The starting design was a 123-residue nanobody modelled against a largely helical face of a bacterial Killer suppression protein.

Target sequence: MKVTFKNVKLRKFCESKSSSKKLRARLADLIAAEFVQDLVYGKPHPLKGDRLGQFAVSLEGAERLVFEPSNAQIPYKEDGGIDWAKVTEVCIVFIGDYHD

Starting design: EVQVVESGGGLVQPGGSLRLSCAASGFTVSAENIFMAWYRQAPGNQHERVAIIWSEGVPIYPDSVKGRFTISRDNAKNTGYLQMNSLKSEDTAVYYCARIKVNVALFTSTLYWGQGTQVTVSS

Computed backbone of the complex, before any changes:
Amino acid sequence: MKVTFKNVKLRKFCESKSSSKKLRARLADLIAAEFVQDLVYGKPHPLKGDRLGQFAVSLEGAERLVFEPSNAQIPYKEDGGIDWAKVTEVCIVFIGDYHD
Amino acid sequence: EVQVVESGGGLVQPGGSLRLSCAASGFTVSAENIFMAWYRQAPGNQHERVAIIWSEGVPIYPDSVKGRFTISRDNAKNTGYLQMNSLKSEDTAVYYCARIKVNVALFTSTLYWGQGTQVTVSS
Repeated sequence: MKVTFKNVKLRKFCESKSSSKKLRARLADLIAAEFVQDLVYGKPHPLKGDRLGQFAVSLEGAERLVFEPSNAQIPYKEDGGIDWAKVTEVCIVFIGDYHD
Repeated sequence: EVQVVESGGGLVQPGGSLRLSCAASGFTVSAENIFMAWYRQAPGNQHERVAIIWSEGVPIYPDSVKGRFTISRDNAKNTGYLQMNSLKSEDTAVYYCARIKVNVALFTSTLYWGQGTQVTVSS
């Protein structure tokens, strides 16, 4: 998929050679996937509440890689939810522990 | 210099089996940044990915081939395989071995295809 970043700090964090093996593996999965729905590792799932419309994969411990669709036209299901099976472009918006 | 060469296609009856091979050269199939995949294309259709070995080494398949196809690799021979069982007429297509090379530092990937091998499922 096409992978972009909300800000330069996130991009530089992901570029770093000191980034964890698990982060590098999840980034490689994301880059290699055709659709968000193709993801398998890291308990990939859509988020709810304050992060509705975003998607997460697990990293180390309680840390998450969080992203949202960045397709020019965001694909939606008939029920109004995002059709993650058709999302081909993503923007990384958060990396870390987001639990309350 | 990068090359993948598919073989093992042919004519088979419904319910039959085939094993496709993918001989790789110019790269190592087990390299950390390399993903191996199989695609197929029937006439008039888009390419469909039917198997990929993901970063953790667990293969992934679409529902259309669930439980029937198995991707594997022999790192010593630098060769990939697709075992296809319980073949159906709708599996008739040209099958392509693909190398997906990921560059995490640049957030890019490149895809390299073989020439393909014909699989025909017909009574």

Residues are numbered sequentially along each chain, not by an antibody scheme. The binder's F35 in CDR1 and V102 and V104 in CDR3 covered the helical target residues L27, A28, I31 and A32, while its F107 lay among target F5, R11, C14, E15 and I31. In CDR2, W54, E56, V58 and I60 together met target D29, A33, V40 and Y41. Salt bridges joined binder E56 to target R26, and framework R49 to target D38. All structures and outcomes here were computed, with each verdict resting on a prediction and not on an experiment. Each variant was compared with the parent sequence, meaning the best design up to that point.

The first trial, E56->D/V58->Y/T108->M, sharply decreased predicted affinity. In the parent sequence, E56 had paired with target R26, both E56 and V58 had rested against target Y41, and T108 in CDR3 had grazed target I31. The variant could not be placed reliably on the target, so its contacts offered no explanation, and no single substitution could be blamed.

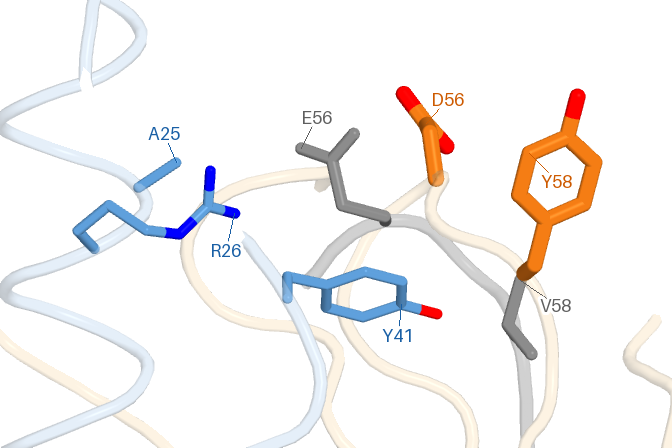
E56->D/V58->Y near target A25, R26 and Y41, with old side chains in gray, new ones in orange and target residues in blue. Each close-up shows one of several predicted models, with close polar atoms joined by dashes; only those that persist from model to model count as bonds in the text.

In trial 2, V102->W in CDR3 decreased predicted affinity. Valine had fitted against target A28, I31 and A32, whereas tryptophan kept A28 and I31 in a shifted pose. Some new contacts formed elsewhere, but binder R49 lost its salt bridge and W54 left target D29 and A33. The indole was probably too bulky to lie on this helix without displacing the nanobody.

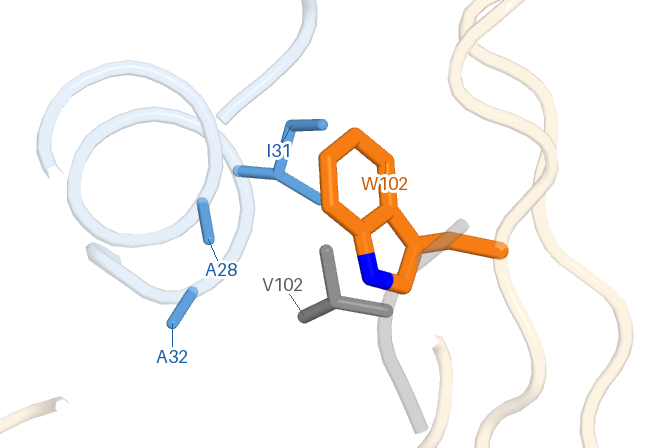
V102->W beside target A28, I31 and A32.

Trial 3, E56->T, left predicted affinity about the same. Threonine gave up the salt bridge to target R26 but stayed against target Y41 and formed a hydrogen bond with it, while binder V58 gained contact with target V40. Either these interactions compensated, or the charge pair had contributed little.

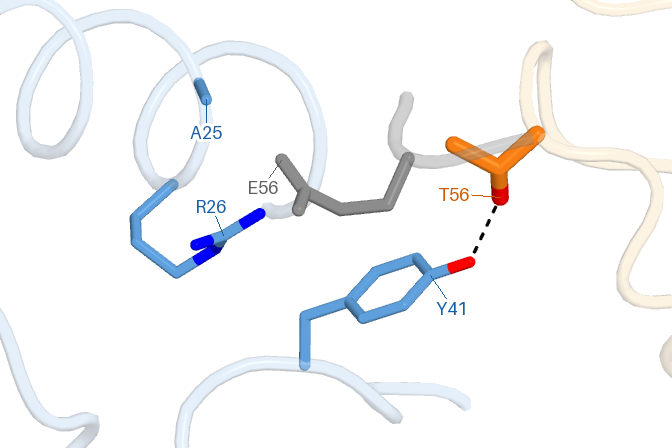
E56->T with target A25, R26 and Y41.

With I60->T in trial 4, predicted affinity increased. Both side chains lay against target V40, so the contacts did not explain the gain. Threonine retains the branching of isoleucine but is smaller and carries a hydroxyl, which may have suited a CDR2 position near the acidic target D38. The variant became the parent sequence.

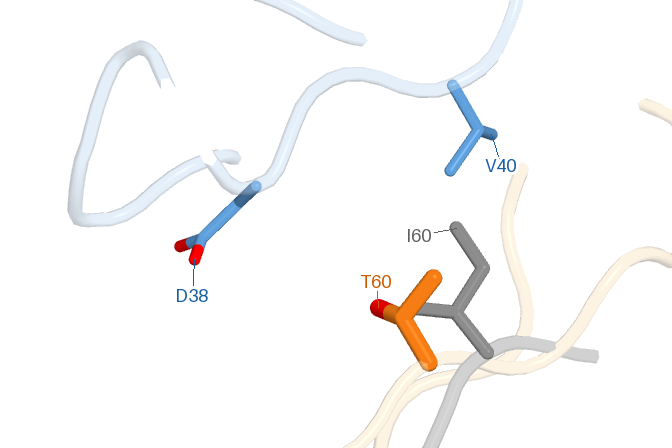
I60->T next to target D38 and V40.

Trial 5 introduced V58->I, with no appreciable effect on predicted affinity. Like valine, isoleucine leaned on target Y41 and made a backbone hydrogen bond to it. The extra carbon found no new partner on this target loop.

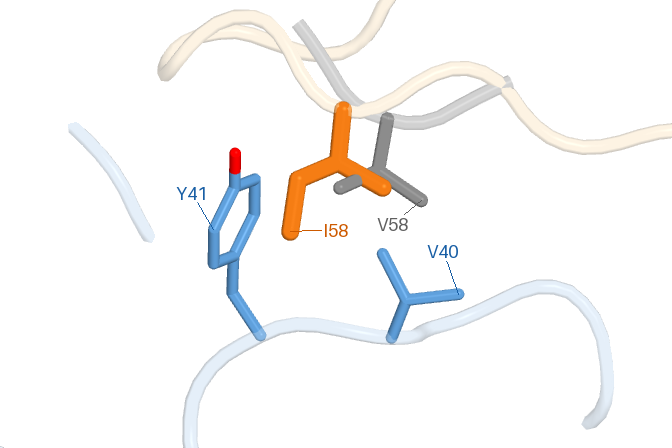
V58->I beside target V40 and Y41.

V104->A, in trial 6, was expected neither to help nor to hurt binding. Valine had touched target R24, L27 and A28, whereas alanine held no lasting contact, and binder V102 also lost target A32. That so much could be removed without cost suggested that the hydrophobic contact at position 104 was dispensable.

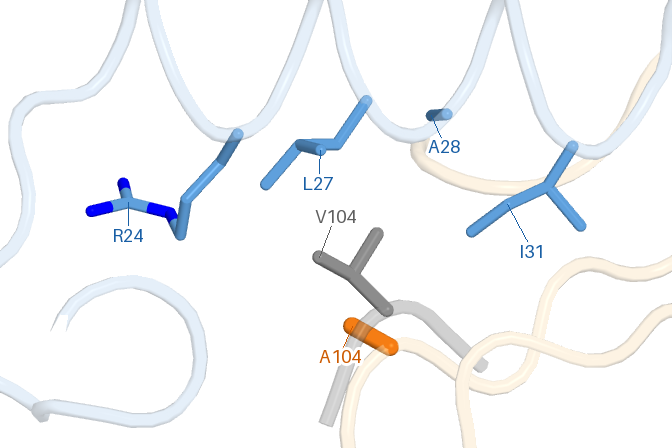
V104->A with target R24, L27, A28 and I31.

In trial 7, S55->Y left predicted affinity essentially unchanged. This CDR2 serine had formed a hydrogen bond to target D29. Tyrosine bonded to D29 through the backbone and lay against target A25 and A28, while binder V104 lost target R24. Covering more of the helix here apparently brought no net benefit.

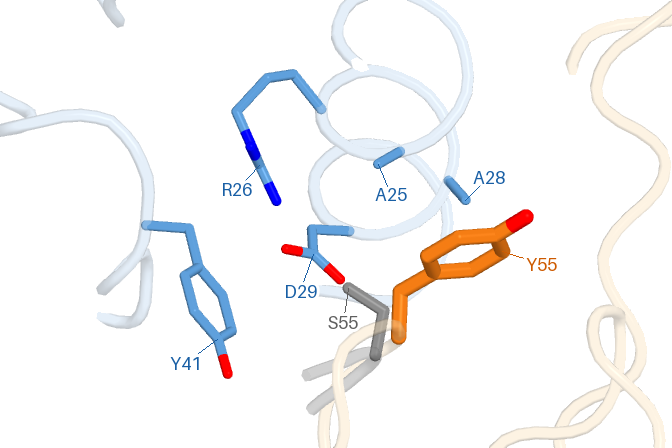
S55->Y near target A25, A28 and D29.

Trial 8 tested W54->Y, and predicted affinity held level. Tryptophan had spanned target D29, A32, A33, D38, V40 and Y41, of which tyrosine retained D29, A33 and V40. A single aromatic ring therefore seemed sufficient for this patch of helix and loop.

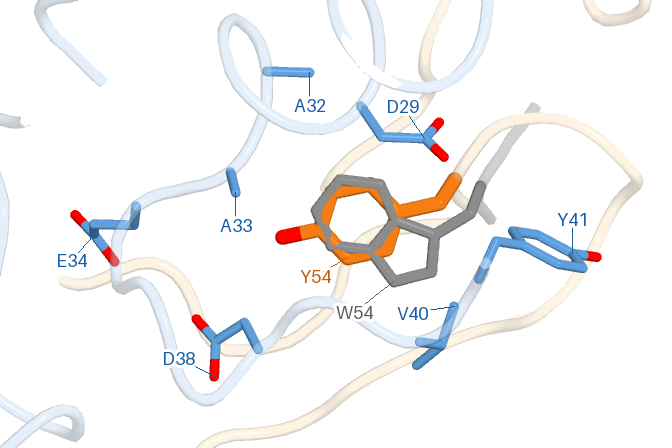
W54->Y among target D29, A32, A33, D38, V40 and Y41.

E56->G in trial 9 made little difference to predicted affinity. Removing the side chain eliminated the salt bridge to target R26 and the packing against target Y41, leaving the backbone hydrogen bond to Y41. Together with the threonine variant, this implied that the bridge was not essential, perhaps because pairing charges at a protein surface scarcely repays the cost of stripping their water.

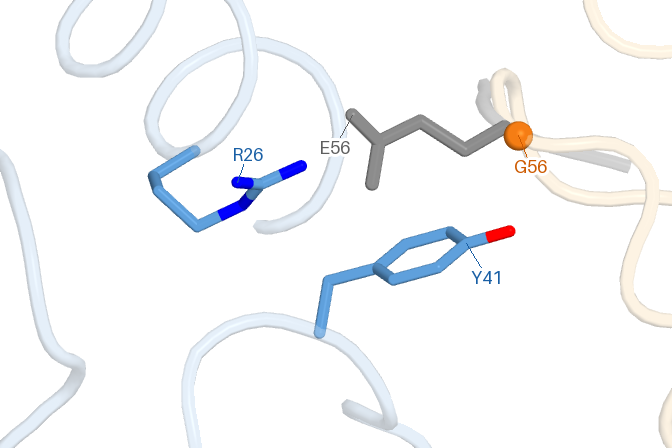
E56->G beside target R26 and Y41.

Trial 10 combined W54->F/V104->D/S109->K and increased predicted affinity. Phenylalanine kept all of tryptophan's partners except target A32, while aspartate at 104 relinquished the valine's contacts with the helix. In CDR3, where S109 had only brushed target I31, lysine lay along it and formed hydrogen bonds to the backbone of target I31, A32 and A33. Binder I52 also gained target A32, and T60 gained target D38.

Carbonyls at the end of a helix often lack partners within it, and the lysine ammonium group can supply them with a donor. This was a plausible source of the gain, although no substitution was tested alone. All three were carried forward.

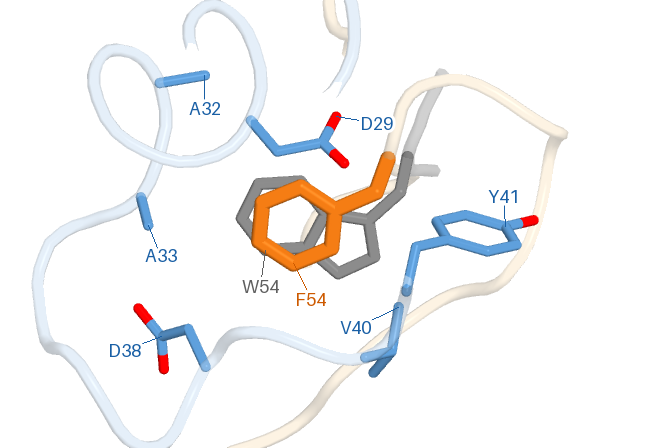
W54->F among target D29, A32, A33, D38, V40 and Y41.

In trial 11, I100->L in CDR3 was expected to hurt binding. Both isomers touched target A32, but the surrounding contacts changed. Binder F35 lost target D29, I52 lost target A32, and F54 exchanged target V40 for A32. The branching of isoleucine may have helped to hold these neighbours in place.

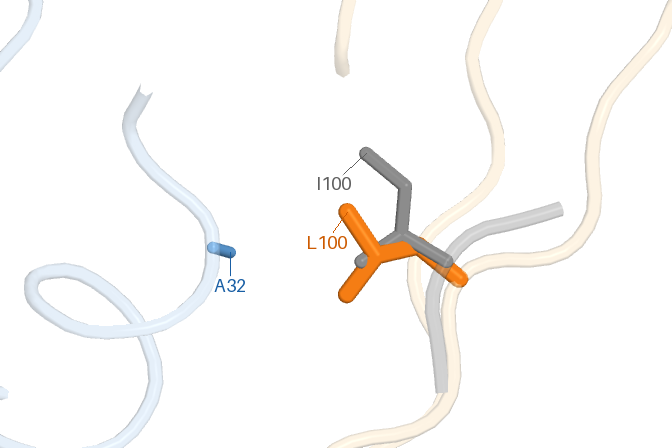
I100->L next to target A32.

Trial 12, I52->Y/S55->R/F107->H, produced a large decrease in predicted affinity. Tyrosine at 52 traded contact with target A32 for hydrogen bonds to target D38 and the E34 backbone. Arginine at 55 replaced the serine's hydrogen bonds to target D29 with a salt bridge and touched target Y41, but came close to the positively charged target R26. Of the phenylalanine's partners, histidine at 107 retained only target F5.

The nanobody shifted, and its F35 lost target A28, D29 and A32. The new polar interactions apparently could not offset the lost aromatic packing and possible charge repulsion, though the three effects could not be separated.

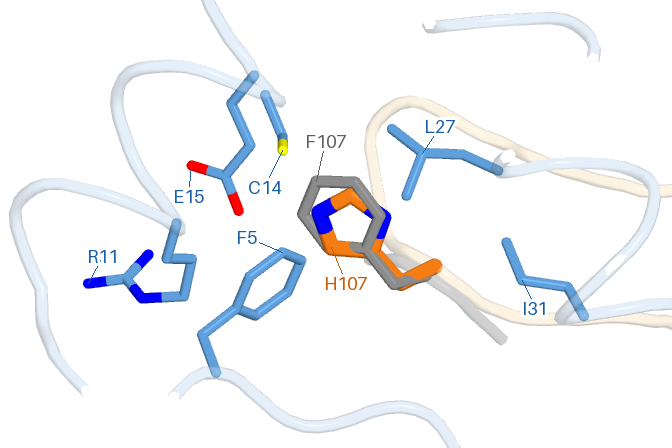
F107->H with target F5, R11, C14, E15 and I31.

With V58->G in trial 13, predicted affinity increased. Glycine abandoned the valine's packing against target V40 and Y41 but preserved the backbone hydrogen bond to Y41. Binder F54 gained target L39, while K109 lost its bond to target A33. Since valine and isoleucine had performed alike, removing the branched side chain may have let CDR2 settle more comfortably against the target loop. G58 was retained in the parent sequence.

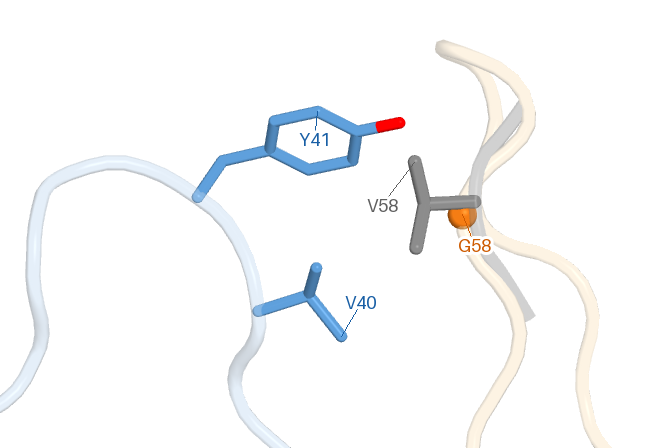
V58->G beside target V40 and Y41.

Trial 14 introduced F35->Y/T60->I/K109->P, which was expected to hurt binding severely. In the parent sequence, F35 had covered target A28, D29 and A32, T60 had bonded to the backbone of target D38, and K109 to that of target I31 and A32. The variant yielded no dependable placement, leaving its contacts unknown. Neither isoleucine nor proline can donate those side-chain hydrogen bonds, and tyrosine adds a hydroxyl to a packed ring, so any of the three could have contributed.

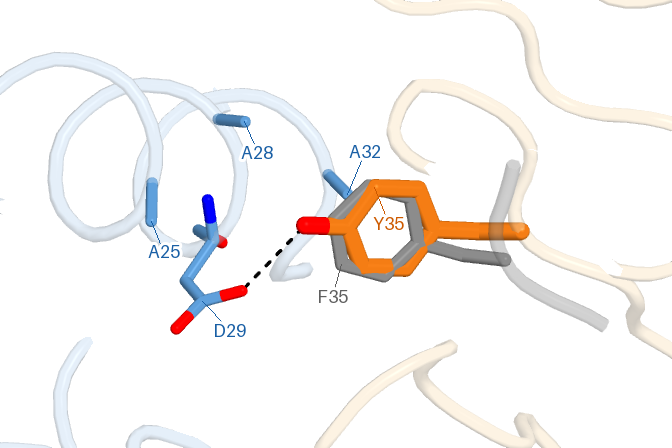
F35->Y near target A25, A28, D29 and A32.

N33->I in CDR1, tested in trial 15, decreased predicted affinity. Asparagine had only skimmed target A28, and isoleucine made fuller contact with it. However, binder F54 lost target L39 and V102 lost target A32, suggesting that the local gain disturbed the fit of the other two CDRs.

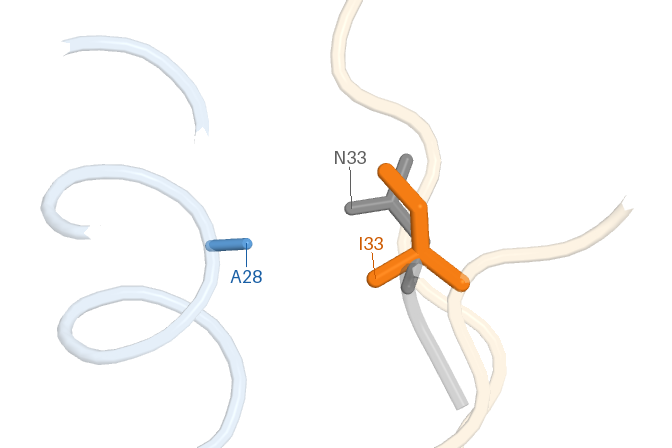
Binder N33->I next to target A28.

In trial 16, E56->L/A105->K/F107->Y decreased predicted affinity. Leucine kept the interactions with target Y41, shedding both the salt bridge to target R26 and a like-charge approach to target D29. Lysine at 105, like alanine, scarcely reached target E15. Tyrosine at 107 held target F5 and I31 but lost R11, C14 and E15. Because position 56 had tolerated other residues, a poorly accommodated hydroxyl at 107 was a reasonable but unproven explanation.

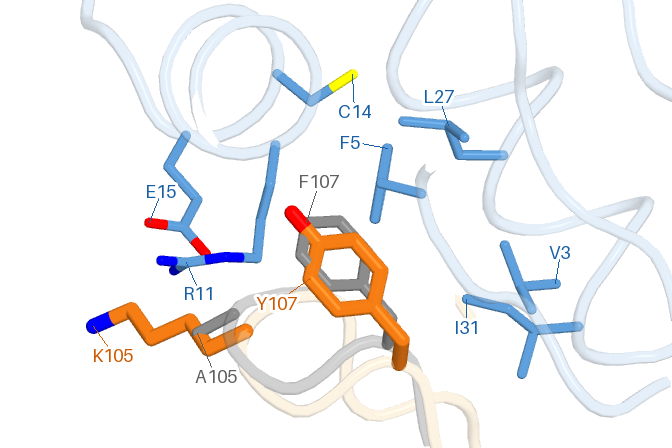
A105->K/F107->Y with target F5, R11, C14, E15 and I31.

Trial 17, A105->Y, was neutral for predicted affinity. Tyrosine turned a glancing contact with target E15 into a more substantial one. Resting a ring against a flexible, charged side chain presumably offered little, and the parent sequence kept its alanine.

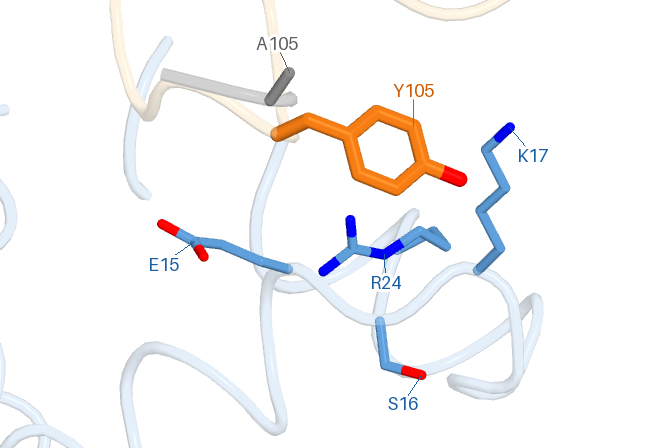
A105->Y near target E15, S16, K17 and R24.

With F35->P/D104->V/K109->S in trial 18, predicted affinity decreased greatly. Proline kept target A32 but lost A28 and D29, and serine lacked the lysine's bonds to the target backbone. Valine regained target L27 and A28, where aspartate had merely grazed R24. Binder I52 and F54 picked up target D38 and A32, respectively, but F54 and G58 both lost target Y41. Restored packing at 104 evidently did not compensate, although the costs at 35 and 109 could not be apportioned.

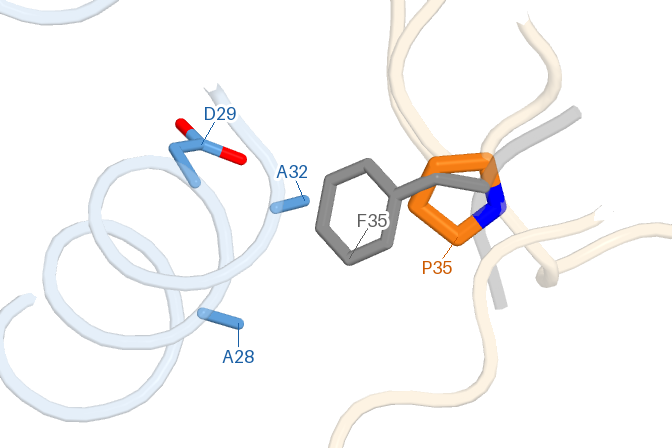
F35->P beside target A28, D29 and A32.

The best design overall was the variant from trial 13. It differed from the start by W54->F/V58->G/I60->T/V104->D/S109->K, and had a confidently modelled interface and far higher predicted affinity.

Final design: EVQVVESGGGLVQPGGSLRLSCAASGFTVSAENIFMAWYRQAPGNQHERVAIIFSEGGPTYPDSVKGRFTISRDNAKNTGYLQMNSLKSEDTAVYYCARIKVNDALFTKTLYWGQGTQVTVSS

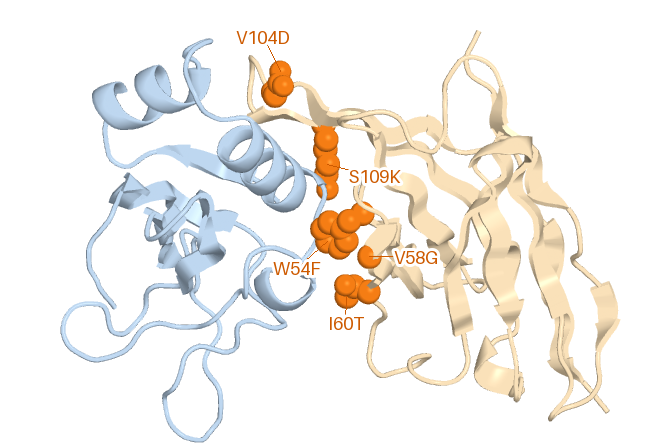
The final complex, with the target in pale blue, the binder in pale orange and side chains that differ from the start as orange spheres.

Against this target, the predictions favored a closely fitted hydrophobic surface over target A28, I31 and A32, supplied by binder F35, I100 and V102. Beside it, phenylalanine at 107 occupied the site around target F5 and C14, and an aromatic residue at 54 spanned the patch from target D29 to Y41. The favored polar contacts largely involved backbone atoms: threonine at 60 bonded to the main chain of target D38, lysine at 109 to that of target I31 and A32, and glycine at 58 kept a backbone bond to target Y41. Framework R49 retained its salt bridge to target D38. Of the retained substitutions, only T60 and G58 were supported individually, while binder positions 55, 56, 104 and 105 tolerated single changes without predicted gain.

The predictions disfavored a bulky ring at binder position 102, leucine at 100 and isoleucine at 33. They also disfavored combinations that replaced F35 together with K109, or that included a more polar ring at 107. Added contact alone did not raise predicted affinity, and the favored designs preserved the packing on the target helix while using smaller side chains in CDR2.